The target is fumarase D from Enterobacterales.

Target sequence: MKYSDTFMRQHEEMCQVVGNIVFALAEAGHDSHRENIVAVLRNELAEPGKWEPDQVLYLQLAIDLLNARQG

Starting nanobody, numbered sequentially along its chain: QVQLQESGGGLVQAGGSLRLSCAASGTPIYLYAGGWYRQAPGKEREFVAAILNRLNIEYADSVKGRFTISRDNAKNTVYLQMNSLKPEDTAVYYCAVTSVLFLGRGAKEYWGQGTQVTVSS

Co-folded model of the target and the binder:
């Protein structure tokens, strides 16, 4: 099965961002549990103009996925 | 925003050592790749060293084995330990950081003001 160029792109970007945050937290001696990752993502979103619109979307979606509630 | 303050430059005899510091404010430095660049009079700015993390460190060939880049995340500071200094190391040294998120795509570069290193023969 061949996927469209965009089918996996959004998820790949979200994975790269979260992965970099996990490594950064670990090197700084912080636990990489969900709330710490979300805090970094929120702090990045709070800086106006720092990221392009598609990157802002990926940060928001990563927060949404990490905060998904179990039914 | 991110602000960088370099310190530790000065005059030193050939064969001596200096330690440059780059203190960051406004952001946790562990979210950034850190680097040192230098510019001698009449020359273009050139790469010296960069650190992404403990496993991903790069040096210019001209400084390998003599310079060591490091980072102290608790002090929010990037360092450059310069040993076995030579007159050709004389330059203004600049600290720079760039976010590693999105593998650097679209990331803003932040630069310090520079610190003078002068190595006398």
């Amino acid at each position: 099965m061949k996927y469209s160029d965009t089918f996996m792109r959004q998820h790949e970007e979200m994975c790269q961002v979260v992965g970099n945050i996990v490594f950064a937290l670990a090197e700084a001696g912080h636990d990489s549990h969900r709330e710490n990752i979300v805090a970094v993502l929120r702090n990045e979103l709070a800086e106006p103009g720092k990221w392009e619109p598609d990157q802002v979307l990926y940060l928001q979606l990563a927060i949404d996925l990490l905060n998904a509630r179990q039914g | 925003q991110v602000q960088l303050q370099e310190s530790g430059g000065g005059l030193v005899q050939a064969g001596g050592s200096l330690r440059l510091s780059c203190a960051a404010s406004g952001t946790p430095i562990y979210l950034y790749a850190g680097g040192w660049y230098r510019q001698a009079p009449g020359k273009e700015r050139e790469f010296v060293a960069a650190i992404l993390n403990r496993l991903n460190i790069e040096y210019a060939d001209s400084v390998k084995g003599r310079f060591t880049i490091s980072r102290d995340n608790a002090k929010n500071t990037v360092y450059l330990q310069m040993n076995s200094l030579k007159p050709e190391d004389t330059a203004v040294y600049y600290c720079a950081v760039t976010s590693v998120l999105f593998l650097g795509r679209g990331a803003k570069e932040y630069w310090g003001q520079g610190t003078q290193v002068t190595v006398s023969s």

All structures and changes in binding described here are computed, not measured.

## Trial 1: Y30F

Q: The binder's Tyr30, in CDR1, rests against the target's Ala24, Leu25, Ala28 and His30. What happens to predicted binding in the Y30F variant?

A: It likely stays put. Phe30 meets the same target residues, which suggests that the ring does the work on this largely nonpolar patch and the hydroxyl adds little. The starting design remains the running best.

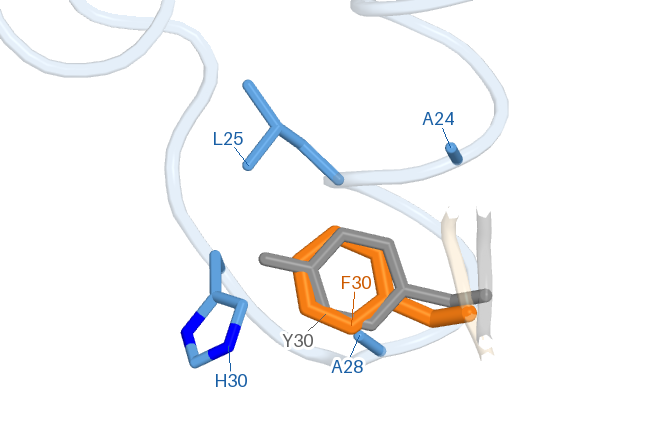
Y30F beside the target's Ala24, Leu25, Ala28 and His30, with the old side chain gray, the new one orange and target residues blue. Throughout, dashed lines are the polar contacts of just the one model drawn; the description keeps to bonds found in a majority of the models.

## Trial 2: F102W and G106K

Q: In the binder's CDR3, Phe102 lies among the target's Val17, Trp51, Gln55, Tyr58 and Leu59, while Gly106 only grazes target Lys50 and Gln55. How would you characterise the effect of F102W with G106K?

A: Favourable: predicted binding improves. Trp102 keeps the old ring's partners and adds a hydrogen bond to target Glu13. Lys106 makes a backbone hydrogen bond to target Gln55, as binder Arg105 loses its own. An indole offers both a broad surface and a hydrogen-bond donor, which may suit this site, though either swap could explain the gain. Both enter the running best.

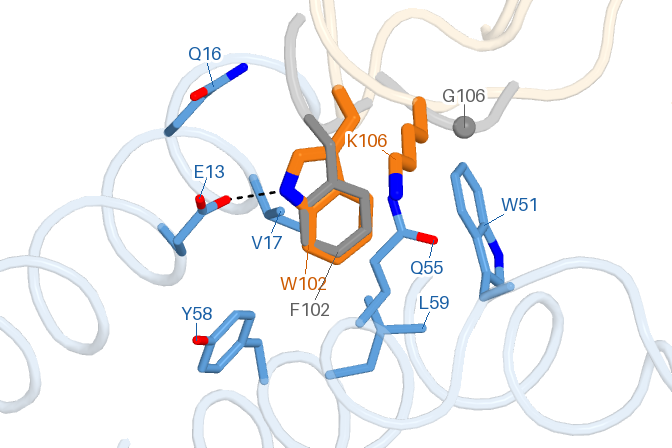
F102W and G106K with the target's Glu13, Val17, Trp51, Gln55, Tyr58 and Leu59.

## Trial 3: K108W

Q: The binder's Lys108, in CDR3, hydrogen-bonds to the backbone of target Gly49. Is the K108W variant predicted to bind less well than the running best?

A: Yes, less well. Trp108 finds no lasting partner. Binder Lys106 also loses its bond to target Gln55, and binder Ala107 comes away from target Trp51. Replacing a flexible, charged chain with a bulky ring seems to unsettle this stretch of the loop, and Lys108 stays.

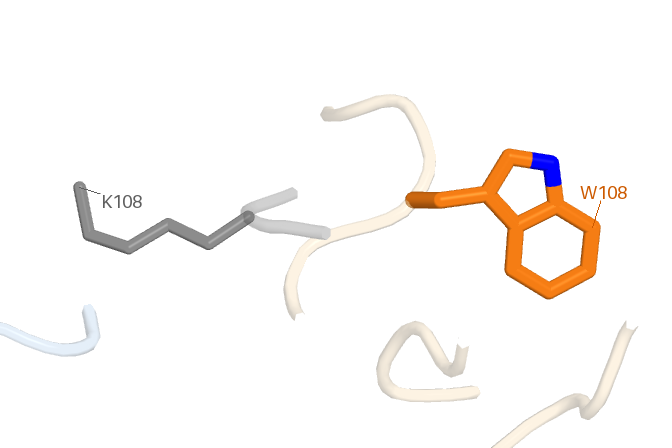
K108W, with the old binder laid onto the new pose and no target residue near enough to draw.

## Trial 4: L101F and Y110R

Q: In CDR3, the binder's Leu101 nestles against target Val17, Ile21, Glu44 and Trp51, with a backbone hydrogen bond to Asn20. Binder Tyr110 just brushes target Lys50. What do L101F and Y110R do to the interaction?

A: They are predicted to loosen it. Phe101 keeps leucine's contacts and also reaches target Val40 and Leu59, while Arg110 holds on to nothing. The ring may crowd its site, or arginine may sit poorly near the target's lysine; the contacts do not settle it. Neither swap is kept.

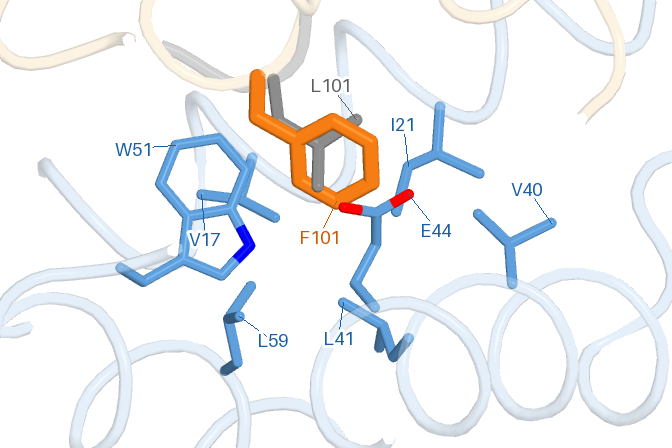
L101F among the target's Val17, Ile21, Val40, Glu44, Trp51 and Leu59.

## Trial 5: R54I and S99Y

Q: The binder's Arg54, in CDR2, has a backbone hydrogen bond to target Glu27, and its Ser99, in CDR3, sits against target Trp51. What happens to binding with R54I and S99Y?

A: It likely goes down sharply. No reliable pose emerges, so there are no new contacts to read. Tyrosine may be too large for serine's place, or a branched isoleucine may disturb CDR2. The running best is unchanged.

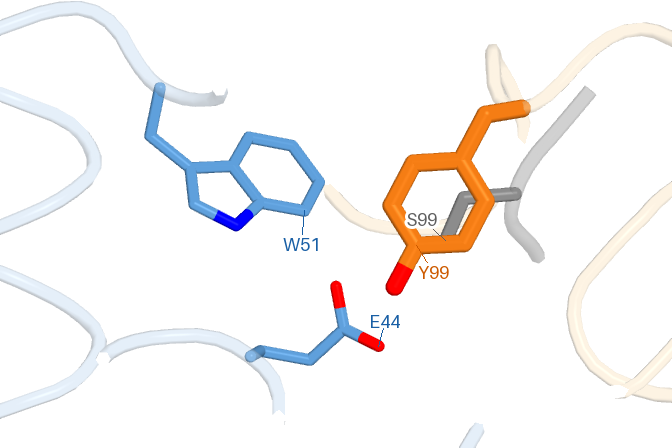
S99Y with the target's Glu44 and Trp51.

## Trial 6: L31V and R105L

Q: The binder's Leu31, in CDR1, leans on target Val40, and its Arg105, in CDR3, hydrogen-bonds to target Gln16. How would you characterise the effect of L31V with R105L?

A: Unfavourable: predicted binding suffers. The shorter Val31 only skims target Ala24, Val40 and Glu44, and Leu105 has no steady partner. Lost reach and a lost hydrogen bond are both plausible costs. New contacts from binder Arg54 to target Glu27 and binder Tyr110 to target Glu47 do not compensate, and the pair is dropped.

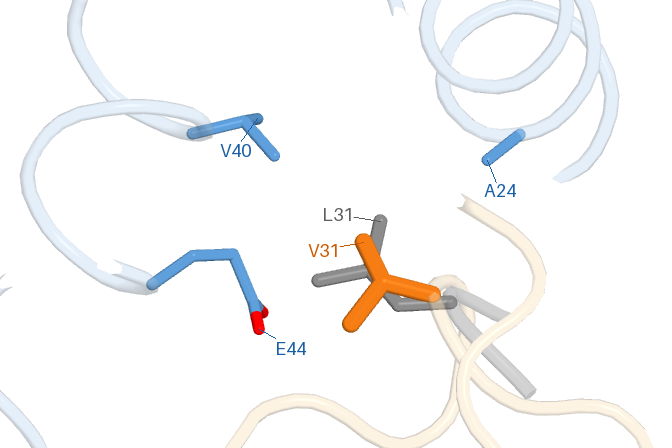
L31V near the target's Ala24, Val40 and Glu44.

## Trial 7: L101Y and Y110P

Q: Binder Leu101 occupies the site lined by target Val17, Ile21, Glu44 and Trp51, and binder Tyr110 is barely within reach of target Lys50. Does the variant with L101Y and Y110P bind less well than the running best?

A: Yes, far less well in the prediction, with no trustworthy pose. Tyrosine would push a larger, more polar side chain into a mostly greasy site, and proline could distort the base of CDR3. Both rings tried at 101 fare poorly, but each comes with a swap at 110, so the cause stays open. Leu101 and Tyr110 remain.

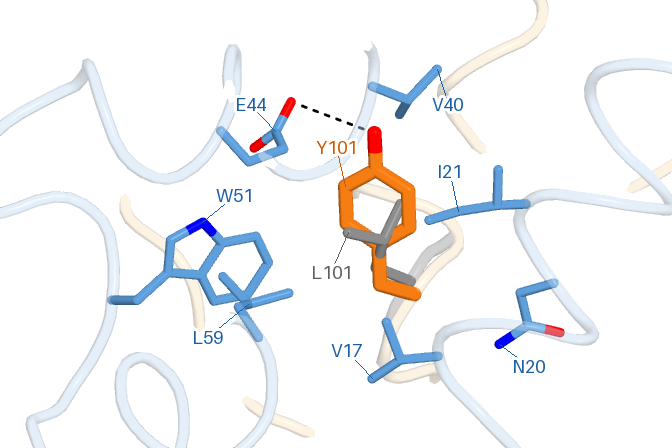
L101Y with the target's Val17, Asn20, Ile21, Val40, Glu44, Trp51 and Leu59.

## Trial 8: W102M and R105Y

Q: Binder Trp102 contacts target Val17, Trp51, Gln55, Tyr58 and Leu59 and hydrogen-bonds to Glu13, while binder Arg105 bonds to target Gln16. What do W102M and R105Y do to the interaction?

A: They are expected to loosen it greatly, and the complex cannot be placed with confidence. Methionine lacks the indole's flat face and donor, and tyrosine removes a positive charge facing an acidic target. Either could matter, and neither is carried forward.

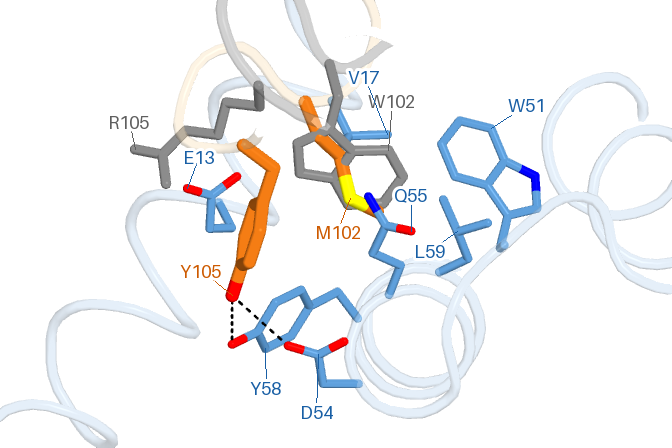
W102M and R105Y with the target's Glu13, Val17, Trp51, Asp54, Gln55, Tyr58 and Leu59.

## Trial 9: L103I

Q: The binder's Leu103, in CDR3, makes only glancing contact with target Asn20. What happens to binding in the L103I variant?

A: It likely stays about where it is. Ile103 gains a backbone hydrogen bond to target Gln16, and binder Arg105 forms a salt bridge with target Asp54. However, binder Leu101 slips off target Val17 and Trp51, and binder Lys106 loses its bond to target Gln55. Gains and losses appear to cancel, so Leu103 stays.

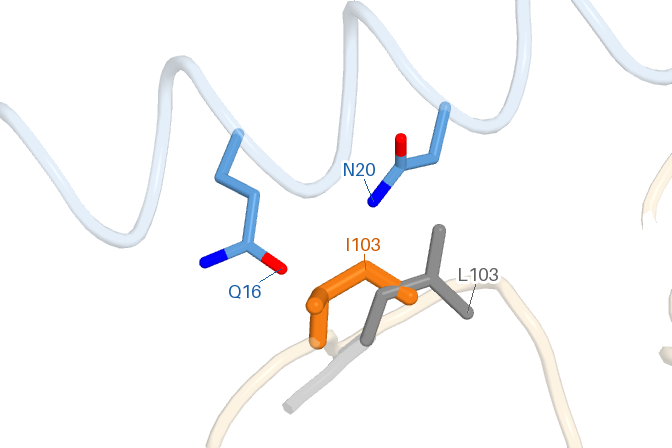
L103I beside the target's Gln16 and Asn20.

## Trial 10: K106R

Q: The binder's Lys106 holds target Gln55 through a backbone hydrogen bond. How would you characterise the effect of K106R?

A: Favourable: computed binding improves. Arg106 keeps that bond, lies against Gln55 and forms a salt bridge with target Asp54. Since the charge is unchanged, the gain probably comes from arginine's longer reach and flat guanidinium group, which pairs well with a carboxylate. K106R joins the running best.

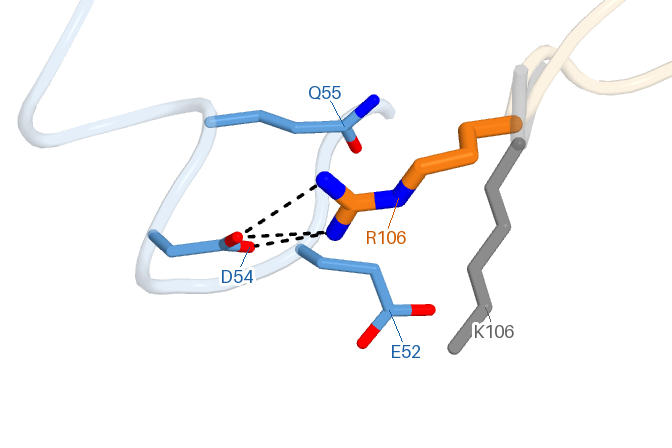
K106R with the target's Glu52, Asp54 and Gln55.

## Trial 11: Y30G and Y32Q

Q: In CDR1, binder Tyr30 covers target Ala24, Leu25, Ala28 and His30, and binder Tyr32 hydrogen-bonds to target Lys50. Does the variant with Y30G and Y32Q bind less well than the running best?

A: Yes, it is predicted to bind much less well. Gly30 scarcely reaches target Ala24, and Gln32 makes no stable contact, although binder Leu101 gains a backbone hydrogen bond to target Gln16. Removing both rings probably strips CDR1 of much of its grip. The tyrosines are retained.

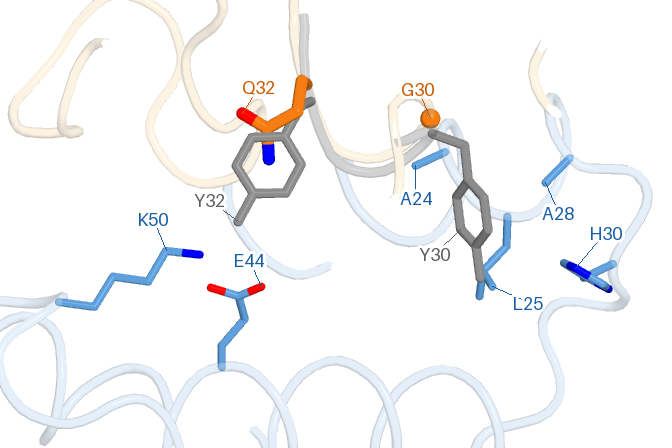
Y30G and Y32Q with the target's Ala24, Leu25, Ala28, His30, Glu44 and Lys50.

## Trial 12: N53Y and S99I

Q: The binder's Asn53, in CDR2, lightly touches target Glu27, and its Ser99 rests on target Trp51. What do N53Y and S99I do to the interaction?

A: They loosen the modelled interaction considerably. Tyr53 spreads over target Phe23, Ala24 and Glu27, and Ile99 meets target Glu44 and Trp51. Yet binder Leu101 and Ala107 both leave Trp51, which binder Lys108 now touches, and binder Arg106 loses its bond to target Gln55. The added bulk may displace CDR3 from a better fit. Both swaps are discarded.

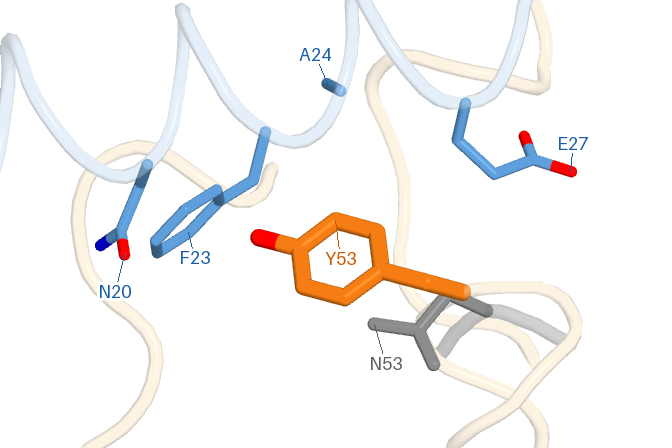
N53Y with the target's Asn20, Phe23, Ala24 and Glu27.

## Trial 13: W102H

Q: Binder Trp102 bonds to target Glu13 and sits among target Val17, Trp51, Gln55, Tyr58 and Leu59. What happens to binding in the W102H variant?

A: It likely falls steeply, and no dependable pose is found. Histidine is aromatic and can donate a hydrogen bond, but it is smaller and more polar. Since phenylalanine also supports a pose here, a large hydrophobic face seems to be the main requirement. Trp102 stays.

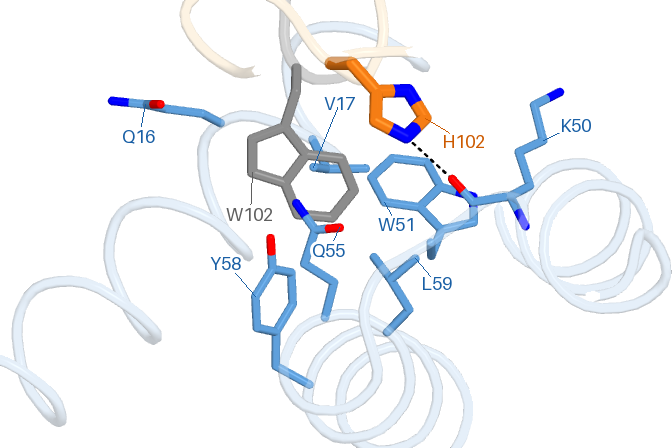
W102H with the target's Val17, Trp51, Gln55, Tyr58 and Leu59.

## Trial 14: R54H and S99W

Q: Binder Arg54 has its backbone hydrogen bond to target Glu27, and binder Ser99 adjoins target Trp51. How would you characterise the effect of R54H with S99W?

A: Strongly unfavourable: predicted binding suffers badly, leaving no credible pose. Tyrosine, isoleucine and tryptophan at 99 all appear in much poorer designs, hinting at little room there, though none is tested alone. The running best stands.

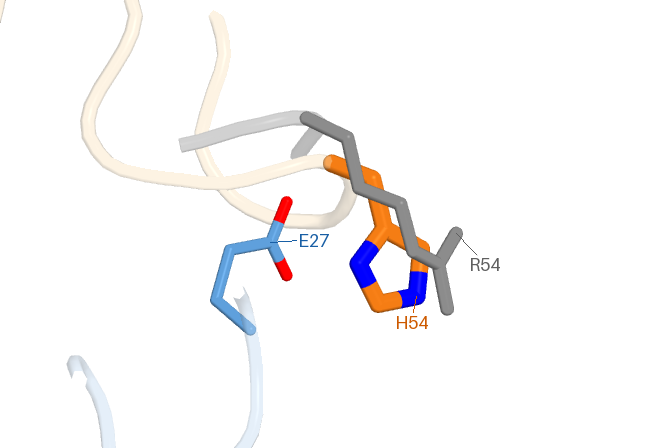
R54H beside the target's Glu27.

## Trial 15: V100I and A107S

Q: In CDR3, binder Val100 has a backbone hydrogen bond to target Asn20, and binder Ala107 touches target Trp51. Does the variant with V100I and A107S bind less well than the running best?

A: No, it is predicted to bind better. Ile100 keeps the bond and packs against target Asn20 and Ala24. Ser107 stays on Trp51, and binder Arg105 regains its hydrogen bond to target Gln16. Isoleucine's extra carbon may fill a small gap along the target helix, though serine could also contribute. Both swaps are carried forward.

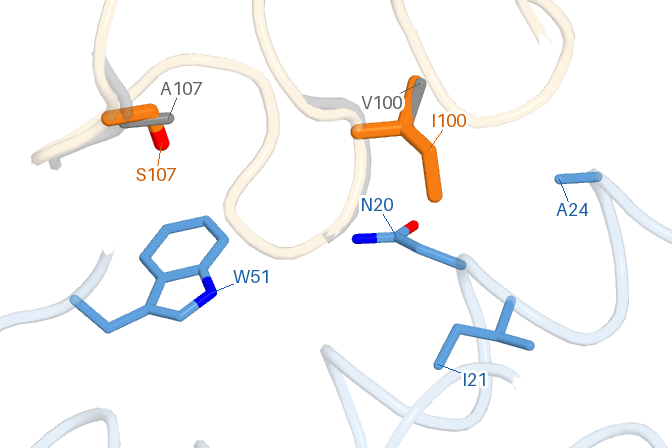
V100I and A107S with the target's Asn20, Ile21, Ala24 and Trp51.

## Trial 16: Y30F and N53L

Q: Binder Tyr30 lies on target Ala24, Leu25, Ala28 and His30, while binder Asn53 grazes target Glu27. What do Y30F and N53L do to the interaction?

A: They are predicted to loosen it markedly. Phe30 misses target His30, Leu53 presses on target Phe23 and Glu27, and binder Arg106 gains a salt bridge to target Glu13. Y30F alone is neutral in the starting design, so suspicion falls on N53L, which puts a greasy group beside a charged one. Neither is kept.

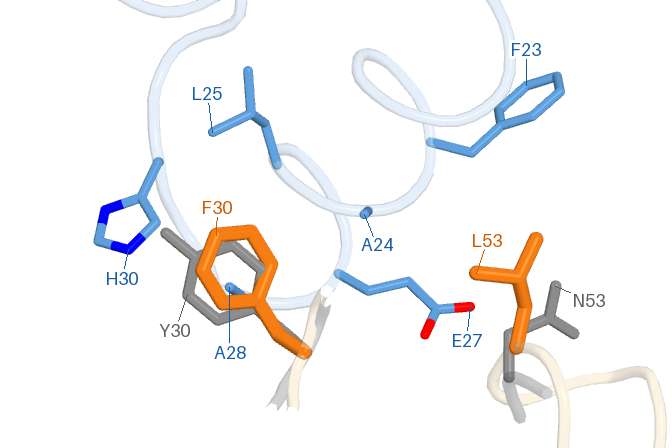
Y30F and N53L with the target's Phe23, Ala24, Leu25, Glu27, Ala28 and His30.

## Trial 17: R54Q

Q: Binder Arg54 is linked to target Glu27 by a backbone hydrogen bond. What happens to binding in the R54Q variant?

A: It likely holds steady. Gln54 preserves the bond and rests against Glu27, so the positive charge seems dispensable. This hints that position 99 drives the losses in trials 5 and 14, although isoleucine and histidine at 54 are never tested alone. The running best keeps Arg54.

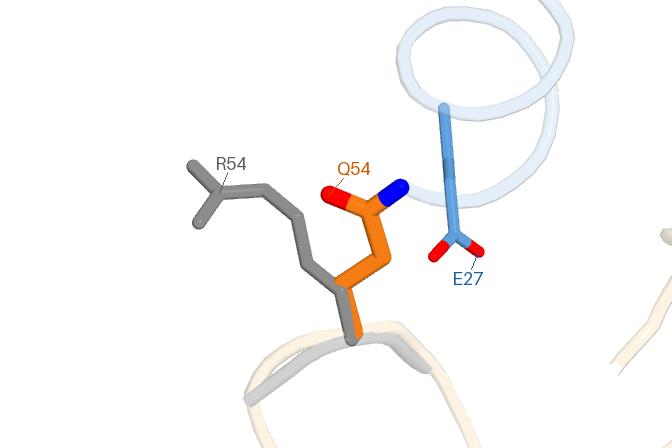
R54Q beside the target's Glu27.

## What the target wants

The best design comes from trial 15 and carries V100I, F102W, G106R and A107S. It has a confidently modelled interface and is predicted to bind far better than the start.

Final sequence: QVQLQESGGGLVQAGGSLRLSCAASGTPIYLYAGGWYRQAPGKEREFVAAILNRLNIEYADSVKGRFTISRDNAKNTVYLQMNSLKPEDTAVYYCAVTSILWLGRRSKEYWGQGTQVTVSS

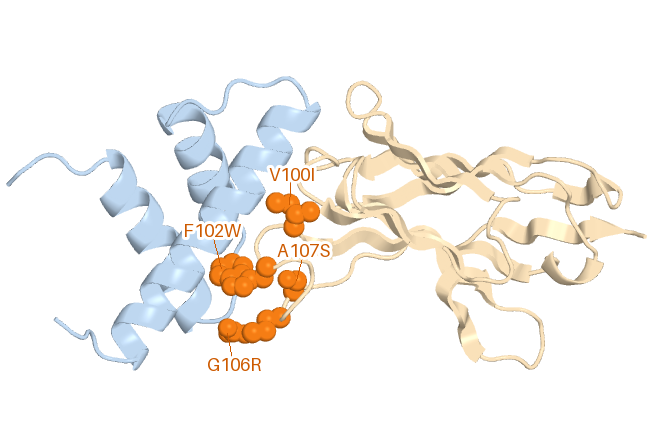
The final complex, target pale blue and binder pale orange, with side chains that differ from the start as orange spheres.

The predictions favour a hydrophobic CDR3 core: Ile100 against target Asn20 and Ala24, Leu101 against target Val17, Ile21 and Trp51, and a large ring, Trp102, reaching target Tyr58 and Leu59. Around it they favour Arg106 paired with target Asp54, Arg105 bonded to target Gln16, and small binder residues at 99 and 107 beside target Trp51.

Outside CDR3, the favoured binder has a ring at 30, Leu31 on target Val40, Tyr32 bonded to target Lys50, and framework Arg71 in a salt bridge with target Glu27. Binder position 54 tolerates glutamine, and 103 isoleucine.

The predictions disfavour histidine at binder position 102 and tryptophan at 108. Less certainly, because the swaps come in pairs, they discourage bulk at 99, rings at 101, large hydrophobic residues at 53, and removing Arg105 or the CDR1 rings. Extra contacts do not ensure better predicted binding, particularly when CDR3's existing hold is disturbed.